# Substitutions in a nanobody against a DUF6950 protein

The target is a DUF6950 domain-containing protein from Pseudomonadota.

Target sequence: MRHPDWQIRIITTIQAATERPFCWGENDCCLFVADVCLAACDKDPAAQYRGRYTTEIGAKRVLAKTHGSIEAALDALFVRVPIAMAQRGDALVFDGPNGITAGVMWAGQVWAMTEQGARPIPDQVPLIAWRVE

Starting nanobody, numbered sequentially along the chain: DVQLVESGGGLVQAGGSLRLSCAASGFTFSSYTMYWGRQAPGKGREWVSGISGNGALTAYAKSVKGRFTISRDNAKNTLYLQMNNLKPEDTALYYCARLEKGPGFTTYWGQGTQVTVSS

Backbone model:
Amino acid sequence: MRHPDWQIRIITTIQAATERPFCWGENDCCLFVADVCLAACDKDPAAQYRGRYTTEIGAKRVLAKTHGSIEAALDALFVRVPIAMAQRGDALVFDGPNGITAGVMWAGQVWAMTEQGARPIPDQVPLIAWRVE
Amino acid sequence: DVQLVESGGGLVQAGGSLRLSCAASGFTFSSYTMYWGRQAPGKGREWVSGISGNGALTAYAKSVKGRFTISRDNAKNTLYLQMNNLKPEDTALYYCARLEKGPGFTTYWGQGTQVTVSS
Repeated sequence: MRHPDWQIRIITTIQAATERPFCWGENDCCLFVADVCLAACDKDPAAQYRGRYTTEIGAKRVLAKTHGSIEAALDALFVRVPIAMAQRGDALVFDGPNGITAGVMWAGQVWAMTEQGARPIPDQVPLIAWRVE
Repeated sequence: DVQLVESGGGLVQAGGSLRLSCAASGFTFSSYTMYWGRQAPGKGREWVSGISGNGALTAYAKSVKGRFTISRDNAKNTLYLQMNNLKPEDTALYYCARLEKGPGFTTYWGQGTQVTVSS
């Protein structure tokens, strides 16, 4: 169940992620989605690997030893929904230029981590969506 | 010292409009998500509308969407709430609020300004 003020919590979380550049283990694509989930409903899909890596190789190693993928981590906490029913604050994955990328739905746009921090990514078609609650 | 001072409340007839202001001081205003909350007599406090530090992201409670517009002027350290098509159920003490950064999401509230909507 989402907090009564989940929308306000999510916009402050997105803003914080836009203000820092990409950094493995601090401000990365998995942690961005996990921080939004935590803000909305106190469920952290990154609970078992937060703070345990500082590099791309470290992130892949920790993920492989816990859930195996970001999809599996989200499946452990949330129910999938049809793409057309994705709402503000729902988590999603899409096929980005560097492979499967996690993001968050907000106001009809996919928000995802870039090298400069979180940004809206236009014209992305999600592959899977989860109801974050 | 952080201060949030609301103004612009008053008595207005149903269907009318008011514009609330919140003067902020004692912190870097543009760095914080700000929001308006309200508390009707005999009820708990509820959020109304929020806006990100740079103004790019806004959110509205379902009961006010389409009628209320939140905005901010970072040069003047002022938060606004334009309230149109007011209804008696909008009668409440309206609070300006600063949402703290970080996982706790603690809130610093102002003292509030009263809005009373008569039929």

All structures and effects on binding here are computed predictions rather than measurements.

## S52L

The binder's S52, in CDR2, rests against Q15 on a target helix. What happens when it becomes leucine?

The mutant is predicted to bind far worse. It has no reliable pose on the target, which suggests that this spot lacks room for leucine.

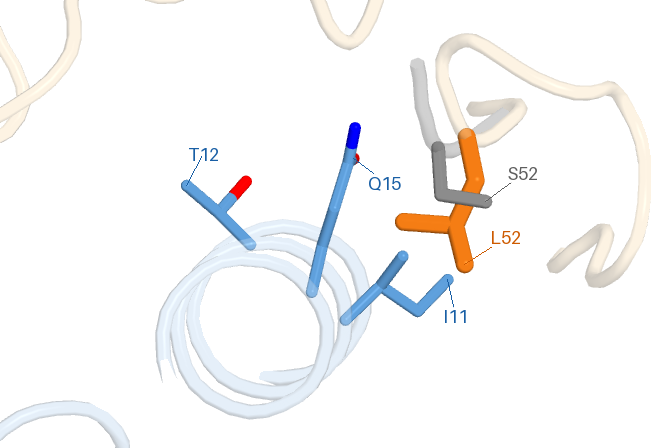
S52L, with the old side chain in gray, the new one in orange, and target residues I11, T12 and Q15 in blue. Throughout, dashed lines are the polar contacts of just the one model drawn; the text goes by what most predictions agree on, which may be fewer bonds.

## G53I

Next along CDR2, G53 makes a backbone hydrogen bond to the target's Q15. How does isoleucine fare here?

It brings a large predicted loss, and no convincing complex forms. Glycine allows tight turns and close approach, so a β-branched side chain may distort the loop that supplies the bond.

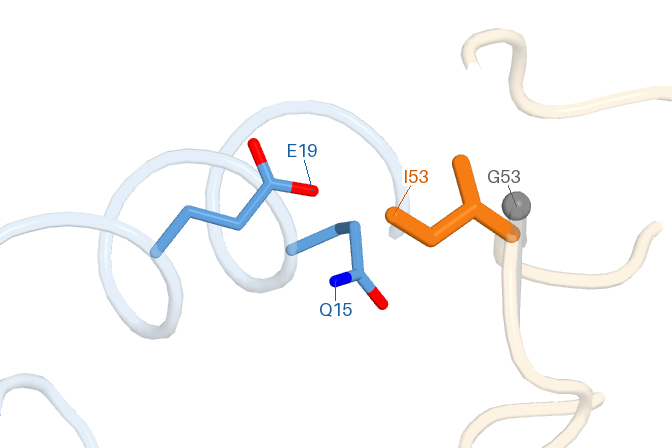
G53I beside target residues Q15 and E19.

## K101I

In CDR3, K101 only grazes the target's E19. What does a change to isoleucine do?

The mutant is expected to be a weaker binder, and its placement becomes uncertain. Even with little direct contact, lysine's positive charge probably offers an attraction to E19 that isoleucine cannot.

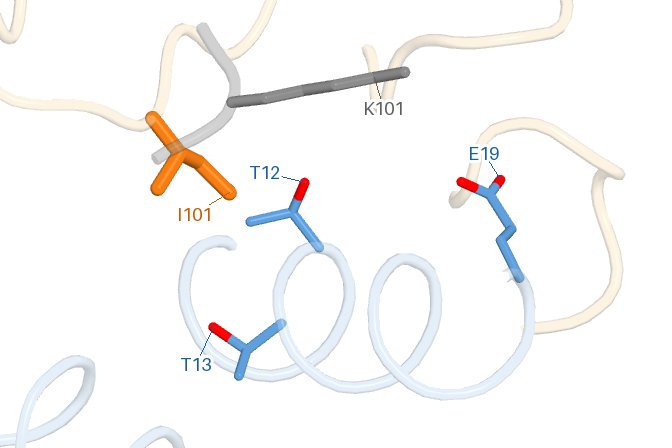
K101I overlaid on the parent's pose, with target residues T12, T13 and E19.

## T33V

T33, in CDR1, lies against the target's I11 and T12 and hydrogen-bonds to the latter. What follows when valine puts a methyl in place of its hydroxyl?

The result is a predicted gain, and T33V enters the parent sequence. Valine touches the same two residues, although the hydrogen bond goes, as does the packing of binder S52 against target Q15. A nonpolar group of similar shape probably suits the surface around I11 and costs less to bury.

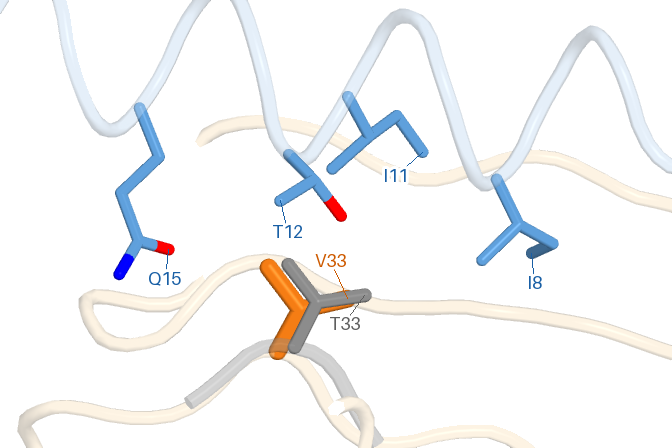
T33V among target residues I8, I11, T12 and Q15.

## T58Y

The backbone of T58, in CDR2, hydrogen-bonds to R88 in a target loop. Does switching the side chain to tyrosine matter?

The substitution is predicted to be helpful and joins T33V in the parent sequence. Y58 makes the same backbone bond, so the contacts leave the gain unexplained.

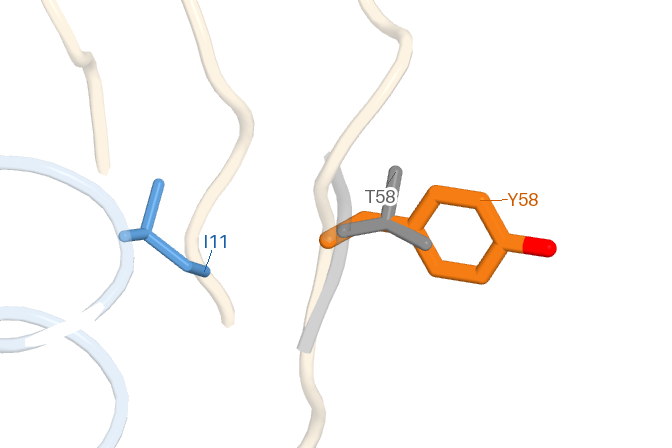
T58Y with target residue I11.

## F105I

The ring of F105, in CDR3, meets the target's helical residues R9, T12 and A39. How does isoleucine, another hydrophobic residue, compare?

It is predicted to be very harmful. I105 retains only R9, and the binder's framework residue W47 loses both its hydrogen bond to the backbone of target P4 and its contact with target D5. The broad ring seems to span a surface that isoleucine cannot, perhaps steadying the neighbouring interface too.

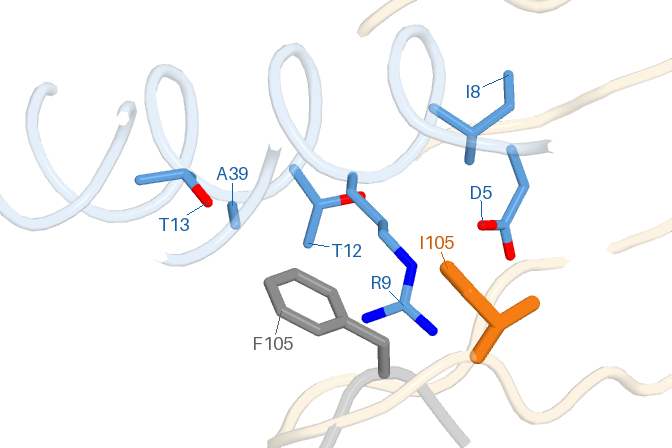
F105I with target residues D5, I8, R9, T12, T13 and A39.

## V33Q

In the current parent, the binder's V33 touches the target's I11, T12 and Q15. What is the effect of glutamine here?

A much weaker binder is expected, with no dependable pose. Glutamine is probably too long and too polar for a site so close against the helix.

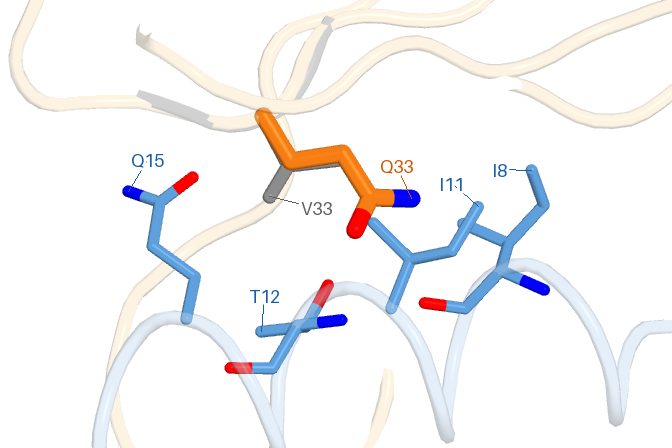
V33Q overlaid on the parent's pose, with target residues I8, I11, T12 and Q15.

## G50Y

G50, in CDR2, makes only glancing contact with the target's I8 and I11. What comes of placing tyrosine beside these hydrophobic residues?

The predicted loss is large, and the nanobody no longer settles into a clear position. The likely cause is crowding, since the space above glycine may be where the target helix needs to lie.

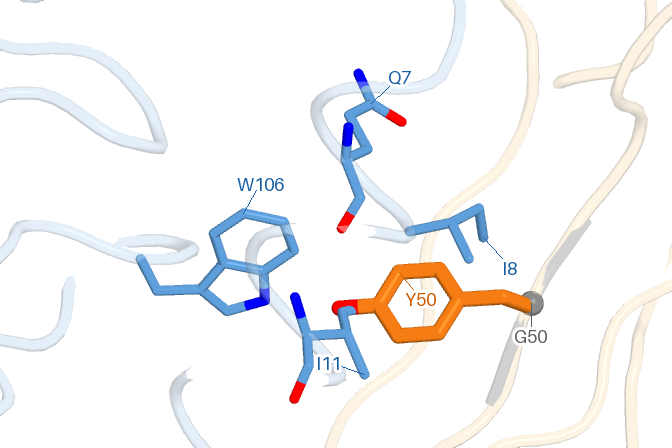
G50Y overlaid on the parent's pose, with target residues Q7, I8, I11 and W106.

## V33T

The binder's V33 sits against the target's I11, T12 and Q15. With Y58 now in the nanobody, what does a return to threonine do?

This mutant is predicted to bind far worse than the parent sequence. T33 touches T12 and hydrogen-bonds to both T12 and Q15, while binder S52 regains its packing against Q15. However, position 33 no longer presses against I11. Nonpolar contact appears to be worth more here than hydrogen bonds, which must first displace bonds to water.

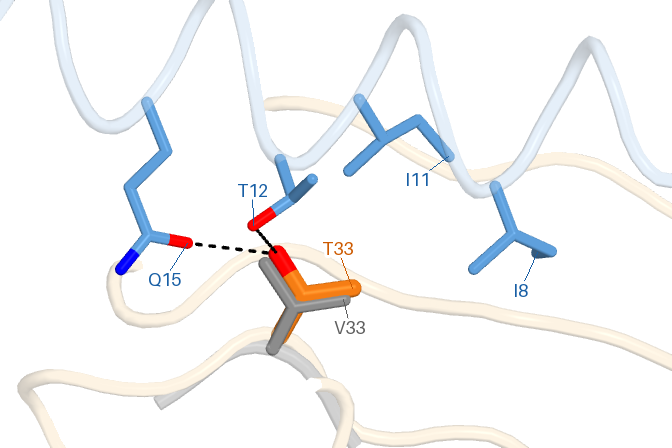
V33T among target residues I8, I11, T12 and Q15.

## K101E

The binder's K101 now forms a salt bridge with the target's E19. How does the complex respond to glutamate in its place?

Reversing the charge is predicted to be very harmful and leaves no credible pose. Repulsion from E19 would fit the pattern: removing the charge with isoleucine gives a predicted loss, and reversing it gives a larger one, though from a different parent.

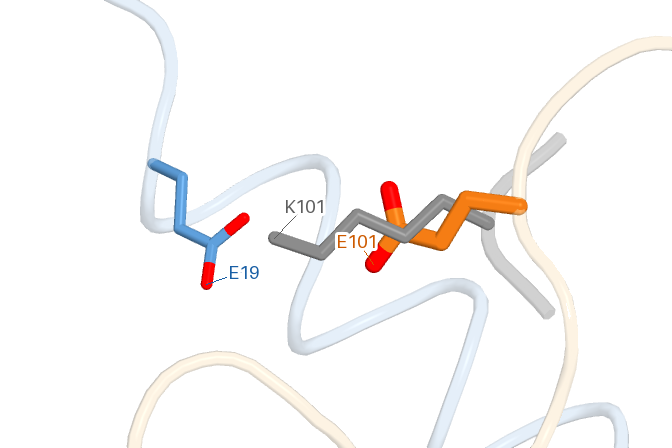
K101E overlaid on the parent's pose, with target residue E19.

## S52P

In this parent, the binder's S52 just brushes the target's I11 and Q15. What does proline do at such a lightly engaged position?

The mutant is expected to be a much weaker binder and cannot be placed with confidence. Proline restricts the backbone and removes its amide hydrogen. Since leucine also fares badly, the small, polar serine may matter chiefly for the shape of CDR2.

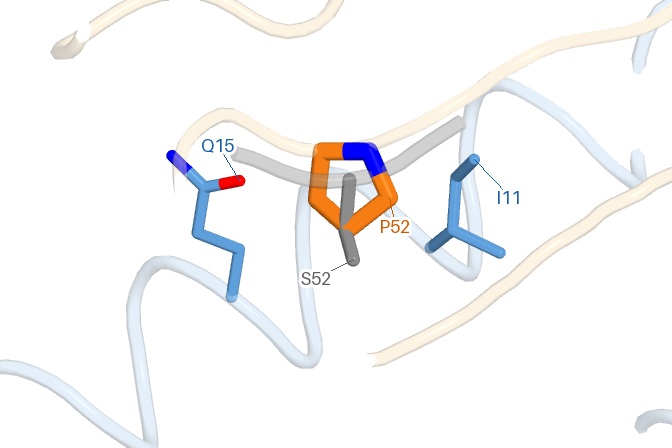
S52P beside target residues I11 and Q15.

## Y58H

The binder's Y58 holds the target's R88 through a backbone hydrogen bond. How does the smaller ring of histidine compare?

Histidine gives a predicted loss. The backbone bond persists, so again the contacts offer no explanation. Tyrosine might support the binder's own structure better than either threonine or histidine.

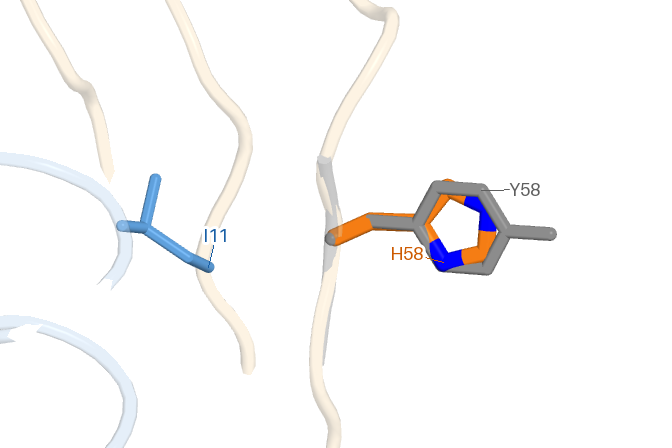
Y58H with target residue I11.

## L57K

L57, in CDR2, nestles among the target's helical I11 and I14 and its strand residues W106 and W111. What happens with lysine there?

Binding is predicted to be far worse, and no trustworthy pose emerges. These four residues form a hydrophobic patch, where burying a charge without a partner is probably costly.

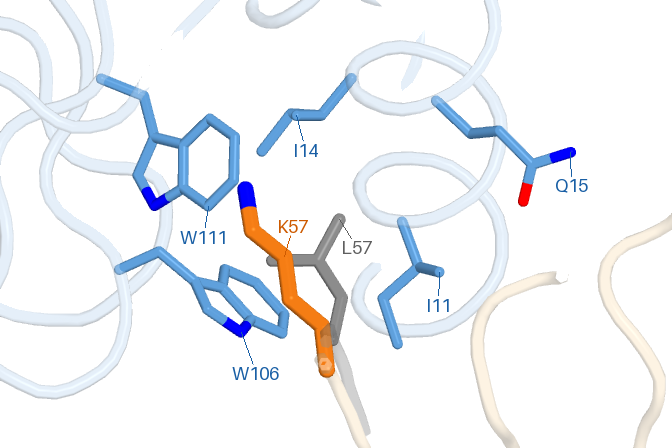
L57K overlaid on the parent's pose, with target residues I11, I14, Q15, W106 and W111.

## A59M

The small A59, in CDR2, contacts the target's Q7. What does the longer, flexible methionine bring?

It brings a large predicted loss. Yet M59 reaches the target's I8 and I11 as well as Q7, and binder A56 gains contact with target W111. The added contacts do not account for the result, though methionine may be wedging into an already snug space.

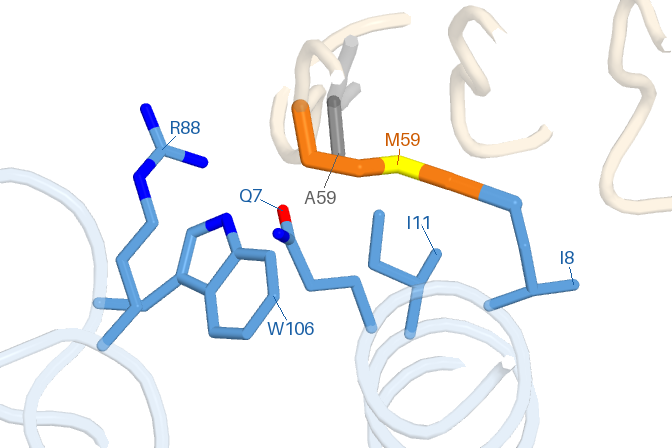
A59M with target residues Q7, I8, I11, R88 and W106.

## L99V

L99, in CDR3, leans on the target's I8. What results from shortening it to valine?

The mutant is expected to be a stronger binder, and L99V is carried forward. V99 lies against the target's T12 instead of I8, which the binder's Y35 and W47 still cover. The compact side chain may let the helix seat more comfortably.

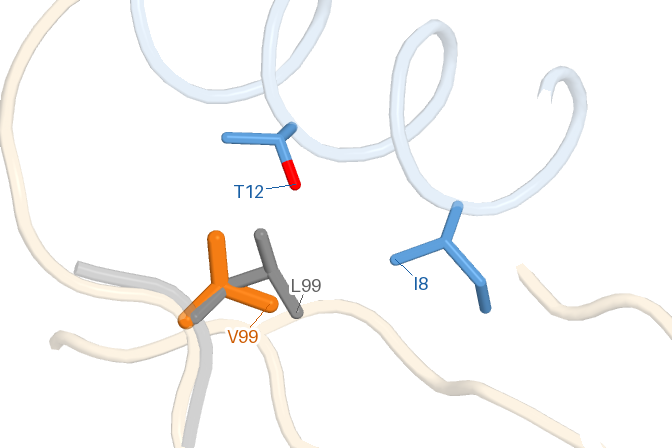
L99V beside target residues I8 and T12.

## T33V, T58Y and L99V together

The best design overall carries these three substitutions. It is predicted to bind far better than the starting nanobody, and its interface is modelled with confidence.

Final sequence: DVQLVESGGGLVQAGGSLRLSCAASGFTFSSYVMYWGRQAPGKGREWVSGISGNGALYAYAKSVKGRFTISRDNAKNTLYLQMNNLKPEDTALYYCARVEKGPGFTTYWGQGTQVTVSS

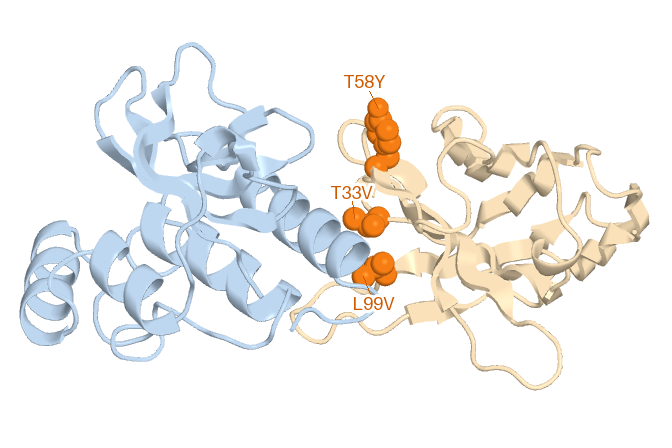
The whole final complex, with the target in pale blue, the binder in pale orange, and the side chains from T33V, T58Y and L99V as orange spheres.

## What this target wants from a binder

The predictions favor a close, largely nonpolar fit along the target helix bearing I8, I11, T12 and Q15. On the binder, this means compact valines at 33 and 99, leucine at 57 for the hydrophobic patch, and phenylalanine at 105 to reach the target's R9, T12 and A39. The binder's aromatic Y35 and W47 also line the helix, although no mutant tests them.

Around this core, the binder's backbone hydrogen-bonds to target Q15 through S31 and G53, and to target R88 through Y58. The predictions prefer tyrosine at 58, for unclear reasons, and a positive lysine at 101, near the target's E19.

They disfavor bulk at the binder's G50, S52, G53 and A59, proline at 52, polar side chains at 33, lysine at 57, and loss of the charge at 101 or the ring at 105. Extra contacts or hydrogen bonds alone do not ensure a predicted gain: matching each site's size and polarity appears to matter more.